Mutating a minibinder against a DUF6945 protein

The target is a DUF6945 domain-containing protein from Enterobacteriaceae: MGTDATLNEYFFRFYKSFLFCTSIVNKKTGEEIRATDTMCNIYIYMLDQYLSYKKLGKTFYENQLDICKKLRKMDPKTFRSNYEKLRALDLVTHVEHQACGRYKSYEYTVTTPEEAEGWLKFKYAFDTSKEQKPEAPTIQHSVVSDDDLPW

The starting binder has 94 residues: SQEEDERLFVRLFKKLRRIYRENSSPAARRAYYAKARERWAGTPMAEPLEFMIKMFLPNGDPTNAFVFDDLDEEDEGDEEEDEELARRARRRHQ

Backbone model:
């Protein structure tokens, strides 16, 4: 946690495919999902969390109501609807853990866009053949290996 | 009972969270985990405790993992009270 200035020191890559796409097709199922800003924001948040936990050798546990709170107090029904779109695209999965009685926690696994290239097709409203790849960023990677963690 | 086990779970989770937040060293946290494991061995809380410890190691604060509704105010109690609660839970588990 920290002040607003501390949060400005943190950033993550926002993929242009998610920014520009109008829909995404899961080629394994044929299902086409219309992309929404909300769906993409949830995905990028969860991906960043997953990679951060993985870097520390930890499992990504987080209650969905707290995710909603962090994402501008998103209505839980809205979160659920968009989260199911991410599951339909095989971008997020979870395992439910029964910790004690009614208290349960979801353990999340998030797939990177690079890993998903094998089954996702992004559709756009513009001609992608005219887009030039910018020079590779000098800032860091989005992929974390457990072997790289200091602890 | 399940309700009693849930109350113990919340109490124990809050205590682990407090120990993490009070700037205890990693060594102090591990020492407490070892004591807690011994205390709660043979009770219904043994398995939930291992799960909670996994969430706090190595440097986690899993505050966001659970929502504790009307139990926010439940006190943590002291270590002597925990020993008594664990003894009662162990007898029930037998």
């Amino acid at each position: 946690m920290g002040t607003d200035a501390t949060l400005n020191e943190y950033f993550f890559r926002f993929y242009k495919s998610f920014l520009f796409c109008t829909s995404i097709v899961n080629k394994k199922t044929g299902e086409e999902i219309r992309a929404t800003d909300t769906m993409c924001n949830i995905y990028i948040y969860m991906l960043d969390q997953y990679l951060s936990y993985k870097k520390l050798g930890k499992t990504f546990y987080e209650n969905q109501l707290d995710i909603c709170k962090k994402l501008r107090k998103m209505d839980p029904k809205t979160f659920r609807s968009n989260y199911e779109k991410l599951r339909a695209l095989d971008l997020v999965t979870h395992v439910e853990h029964q910790a004690c009685g009614r208290y349960k926690s979801y353990e999340y696994t998030v797939t990177t866009p690079e890993e998903a290239e094998g089954w996702l097709k992004f559709k756009y409203a513009f001609d992608t053949s005219k887009e030039q790849k910018p020079e590779a960023p000098t800032i860091q990677h989005s992929v974390v290996s457990d072997d790289d963690l200091p602890w | 009972s399940q309700e009693e086990d849930e109350r113990l779970f919340v109490r124990l989770f809050k205590k682990l969270r407090r120990i993490y937040r009070e700037n205890s060293s990693p060594a102090a946290r591990r020492a407490y985990y070892a004591k807690a494991r011994e205390r709660w061995a043979g009770t219904p809380m043994a398995e939930p405790l291992e799960f909670m410890i996994k969430m706090f190691l190595p440097n986690g604060d899993p505050t966001n993992a659970f929502v504790f509704d009307d139990l926010d105010e439940e006190d943590e109690g002291d270590e002597e009270e925990d020993e008594e609660l664990a003894r009662r839970a162990r007898r029930r588990h037998q």

The site spans two stretches of the target. One runs from Y53 to D66 and includes a loop carrying Y61, E62 and N63. The other, H97 to S105, forms strands joined by a turn at G101 and R102. The binder presents helix 1, helix 3 and the loop that follows.

All verdicts on binding rest on predicted interfaces, so structures and outcomes alike are computed, not measured. Each variant is compared with the parent sequence, the best design so far.

We begin with F9V+F66V. Binder F9 rests against target A99, C100 and Y103, and F66 against A99 and Y103 through S105. Applied to this binder, the pair is predicted to be detrimental. No reliable complex emerges, perhaps because valines cannot fill the space of aromatic rings.

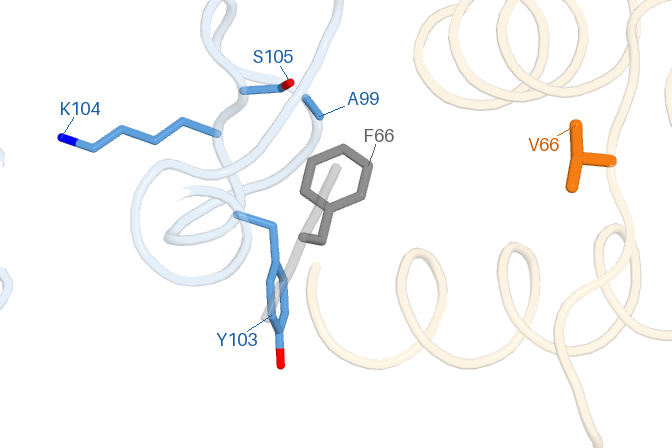
F66V overlaid on the parent's pose near target A99 and Y103 through S105, with the old side chain gray, the new orange and target residues blue. Here and below, any dashes link polar atoms that lie close in one sampled model; a bond that most other predictions lack is treated as absent in the text.

In P58E+D70N, binder P58 only grazes target K58, and D70 has no lasting contact. Here predicted binding gets much better, and this becomes the parent sequence. Neither new residue adds a contact, but binder M45 now meets target C100, D69 forms a salt bridge with R102, and N64 trades packing on E62 for another hydrogen bond to N63. Removing a proline may let helix 3 settle, though either mutation could be responsible.

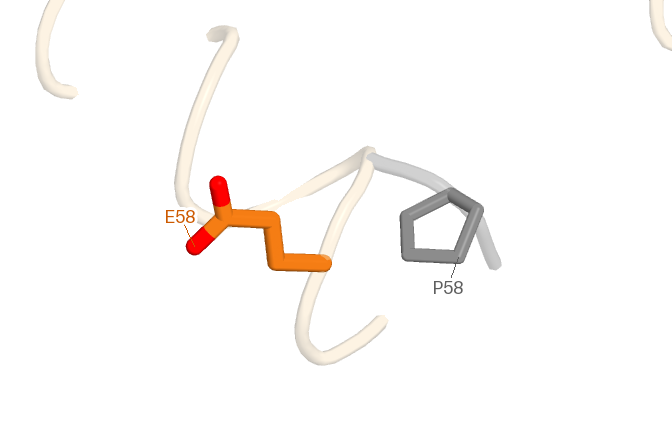
P58E, with the old binder overlaid on the new pose and no target residue close enough to draw.

F9Y+N59R changes the ring beside target Y103 and an asparagine that hydrogen-bonds to K58 and T59 and touches Y61. If these mutations are made, binding is likely to be far poorer. The binder has no dependable placement; the added hydroxyl or the long arginine may not fit.

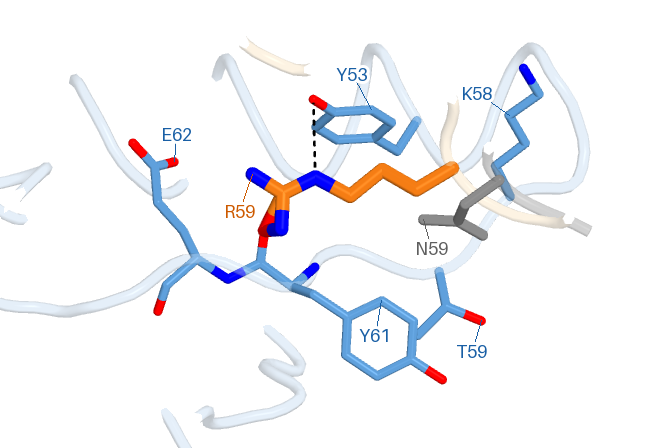
N59R among target Y53, K58, T59, Y61 and E62.

For Q2L+F66E, binder Q2 touches target G101, while F66 covers the patch around Y103 and bonds to N63 through its backbone. The prediction is a steep decline from the parent sequence. No convincing complex forms, plausibly because glutamate is costly to bury where a ring sat.

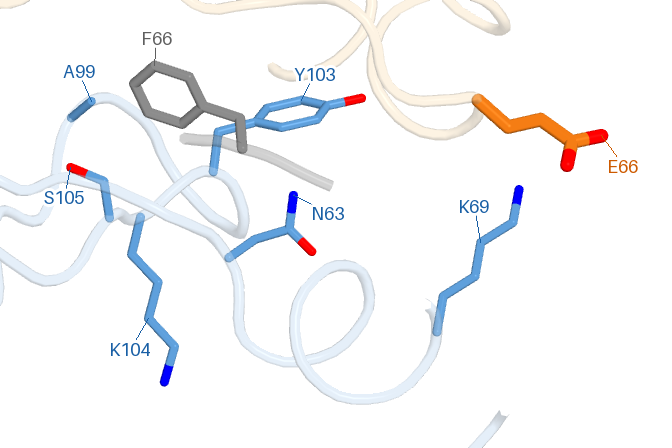
F66E overlaid on the parent's pose near target N63, A99 and Y103 through S105.

Next is E6Q+M55Q. Binder E6 grips target R102 by a salt bridge and a hydrogen bond to its backbone, and M55 leans on Y61. These mutations are predicted to harm binding. Q6 keeps the hydrogen bond and Q55 gains one to Y61, but the salt bridge goes, as does binder M45's contact with C100. The lost charge is a likely cause.

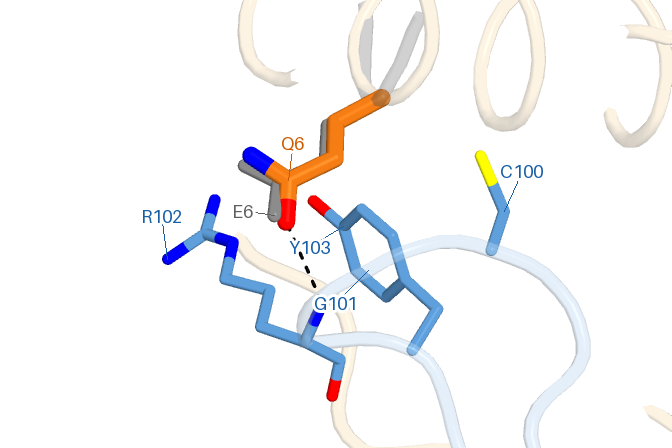
E6Q beside target C100 through Y103.

N64F+F66L alters two binder loop residues whose backbones bond to target N63, including the ring against Y103. With this pair, modelled binding gets much worse. The complex is too uncertain to read, but bulk at 64 could distort the loop, and leucine lacks a flat face.

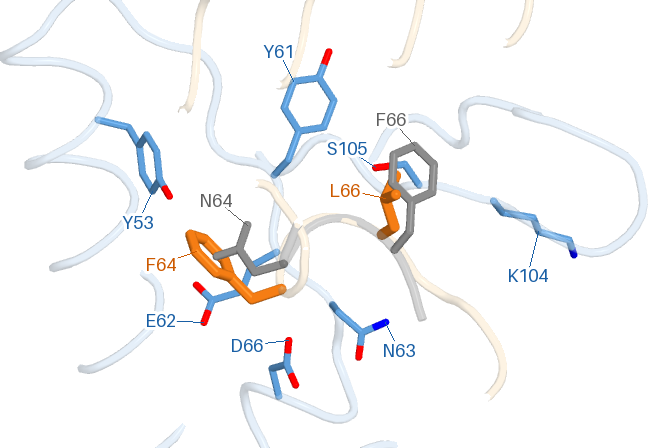
N64F and F66L near target Y61, E62, N63, K104 and S105.

E6D+F66D puts aspartate in place of both the partner of target R102 and that same ring. Binding is expected to be far poorer. No credible pose results. Aspartate may be too short at 6 and too polar at 66.

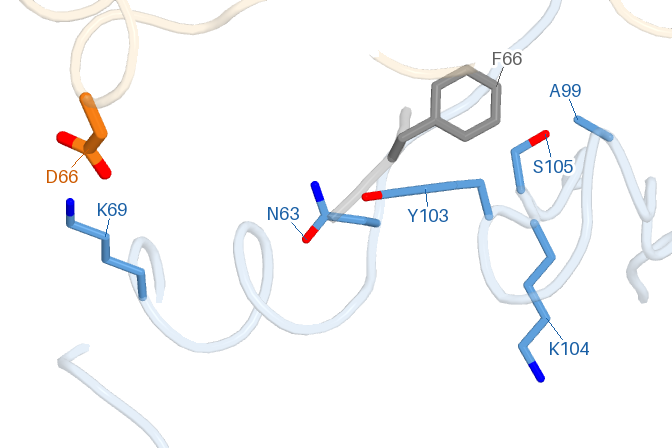
F66D overlaid on the parent's pose near target N63, A99 and Y103 through S105.

E6N+D69V replaces the two binder acids paired with target R102. The computed affinity falls well below the parent's. N6 loses its salt bridge and hydrogen bond, while V69 touches Y103 and bonds through its backbone to N63. Binder E3 picks up R102, apparently without making up for the lost pairings.

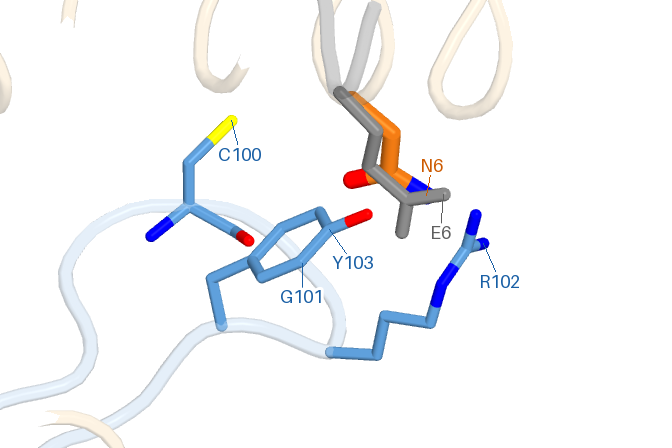
E6N beside target C100 through Y103.

In D5L+E6R, binder D5 just brushes target C100, and E6 holds R102. The pair is predicted to be highly detrimental. No trustworthy complex appears, as might be expected when one arginine faces another.

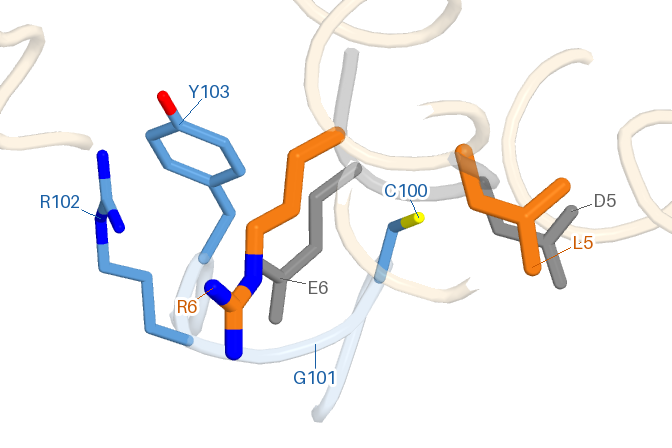
E6R and D5L beside target C100 through Y103.

M55R+D69E changes the methionine on target Y61 and an aspartate paired with R102. This time predicted binding gets better, and the variant becomes the parent sequence. R55 stays against Y61 and adds a hydrogen bond to target S105, while E69 hardly reaches R102. Arginine's long stem and polar tip offer a plausible explanation, although its effect is not isolated.

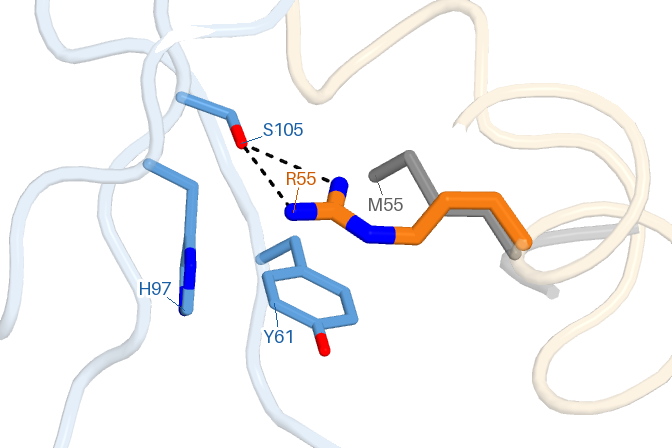
M55R with target Y61, H97 and S105.

E6D+A65R shortens the acid facing target R102 and enlarges a binder alanine lying against Y61. With both changes, binding is likely to be much poorer. There is no reliable pose. Retaining the charge at 6 may not suffice, or arginine may crowd the loop.

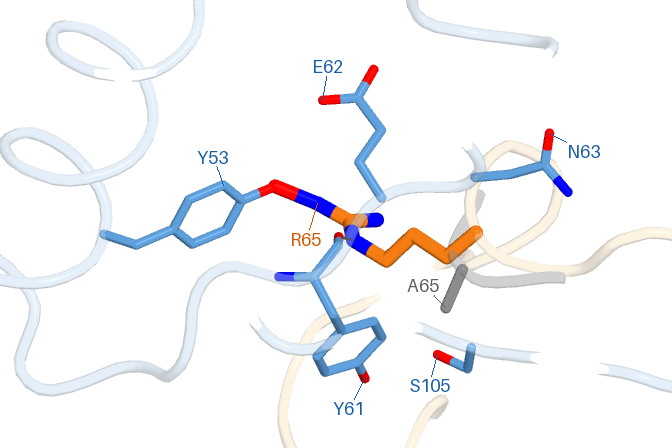
A65R near target Y53, Y61, E62, N63 and S105.

For D5Q+F51L, binder D5 skims target C100 and F51 lies on H97 and A99. The prediction is a large decline. Both replacements keep those contacts, and binder R55 and E58 gain hydrogen bonds to Y61. However, binder F66 leaves Y103 and V67 leaves L65, suggesting that the ring at 51 helps position the loop.

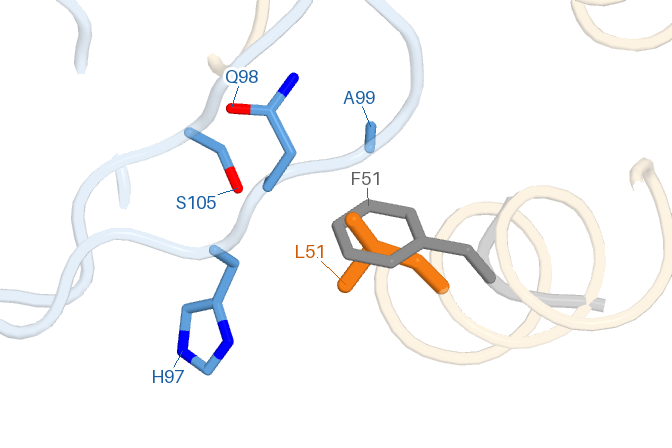
F51L against target H97 through A99 and S105.

R55A+V67I alters the arginine spanning target Y61 and S105 and a valine resting on N63 and L65. These mutations are predicted to weaken binding greatly. A55 scarcely meets Y61 and loses the S105 bond, while I67 keeps the valine's partners. Binder E58 gains hydrogen bonds to T59 and Y61, which seem not to compensate.

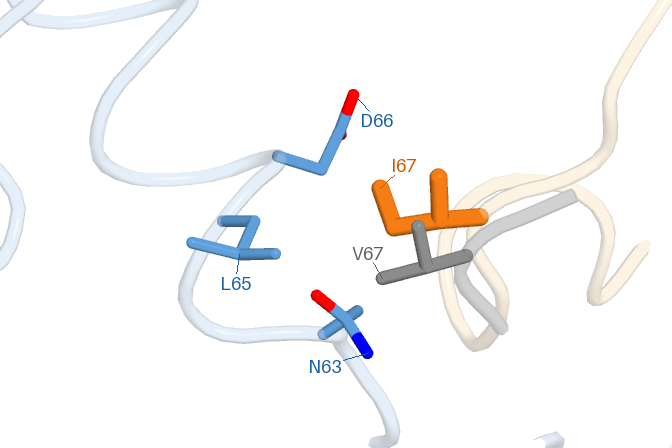
V67I beside target N63, L65 and D66.

M45Y+V67L enlarges binder residues touching target C100 and N63 with L65, respectively. Modelled binding gets much worse. No dependable complex is found, so crowding at either position is only a guess.

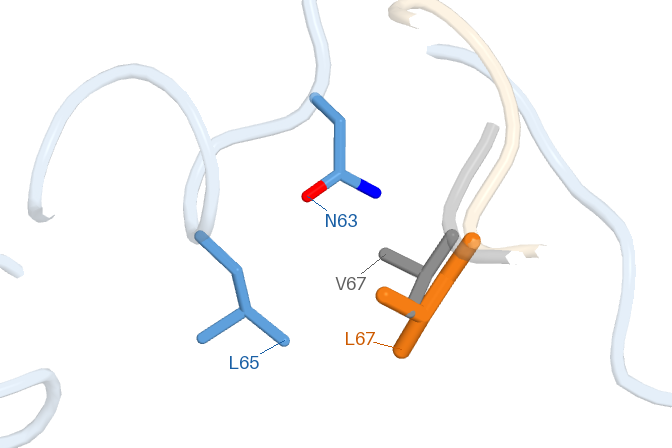
V67L beside target N63 and L65.

D5W+E69M replaces binder acids at the fringes of target C100 and R102. Binding is expected to be far poorer. The binder's placement is uncertain, and such faint original contacts explain little; tryptophan's bulk or the lost negative charge may matter.

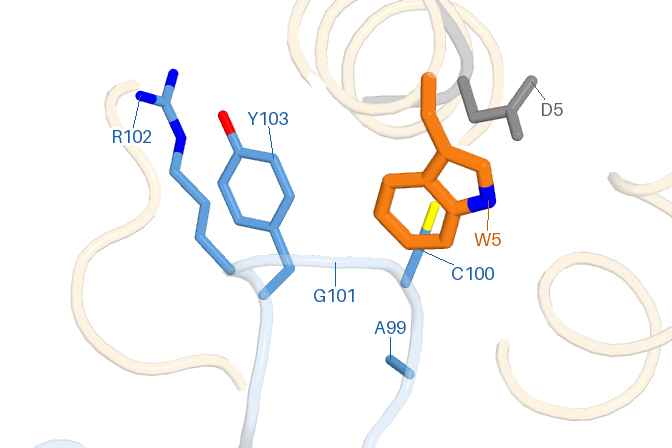
D5W overlaid on the parent's pose near target A99 through Y103.

In P48I+F68A, binder P48 sits against target C100 and F68 against Y103. Computed affinity drops sharply from the parent sequence. No convincing pose remains. Alanine probably leaves Y103 less covered, and replacing proline could reshape helix 3.

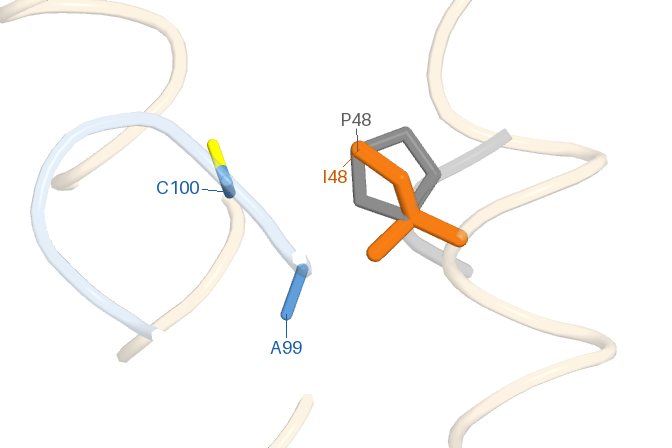
P48I beside target A99 and C100.

N64D+V67I changes the asparagine whose backbone bonds to target N63 and the valine on N63 and L65. The pair is predicted to be strongly detrimental. Those contacts survive, but D64 brings negative charge near target E62 and D66, so repulsion is likely. V67I also appeared in an earlier large decline and may share the blame.

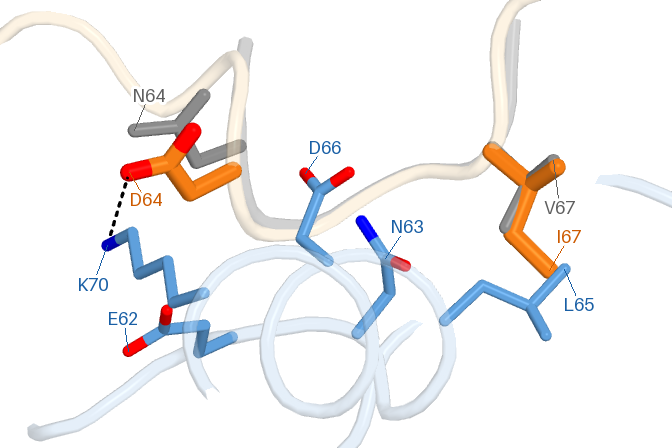
N64D and V67I near target E62, N63, L65, D66 and K70.

R55M+V67N restores methionine at the binder position touching target Y61 and S105, and makes the residue on L65 polar. Predicted binding gets worse. M55 keeps Y61 but loses the S105 bond, and N67 makes only glancing contacts. Binder N64 and F66 each lose a bond to N63, and A65 leaves Y61, suggesting a loosened loop.

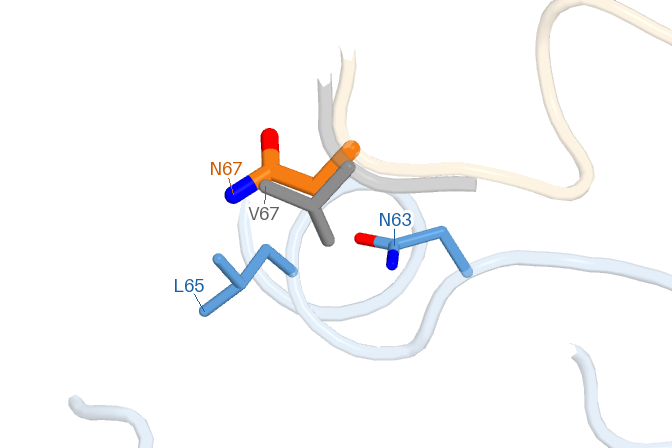
V67N beside target N63 and L65.

The best design carries P58E+D70N and M55R+D69E. Its modelled interface is confident, and it is predicted to bind far better than the start: SQEEDERLFVRLFKKLRRIYRENSSPAARRAYYAKARERWAGTPMAEPLEFMIKRFLENGDPTNAFVFENLDEEDEGDEEEDEELARRARRRHQ

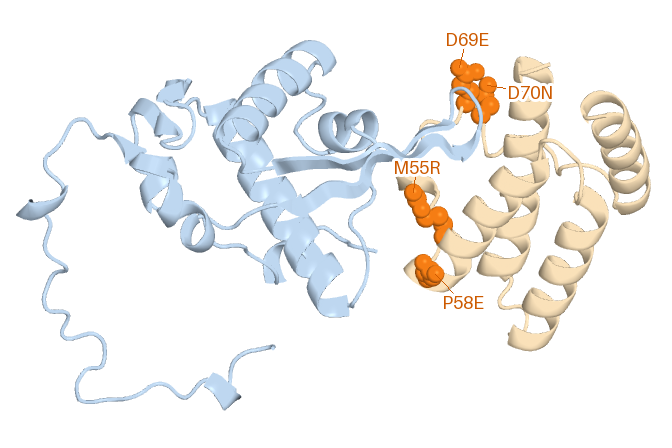
The final complex, with the target pale blue, the binder pale orange and side chains that differ from the start as orange spheres.

Since the mutations came in pairs, each position's preference is an inference. The predictions favor phenylalanines at binder 9, 51, 66 and 68, covering the target surface around H97, A99 and Y103. They favor glutamate at 6, with the charge and reach to hold target R102, and arginine at 55, spanning Y61 and S105. Along the target's other stretch, they favor asparagine at binder 59 and 64, alanine at 65 and valine at 67, with the loop backbone bonded to N63. Binder M45 and P48 are best left against C100, and E58 and N70 kept together despite their minimal contact.

The predictions argue against shrinking the aromatic rings, putting charge at binder 66, shortening, neutralizing or reversing the acid at 6, and placing an acid near target E62 and D66. Added bulk at binder 5, 45, 64, 65 or 67 also accompanies poorer predicted binding, and extra hydrogen bonds do not appear to make up for lost packing.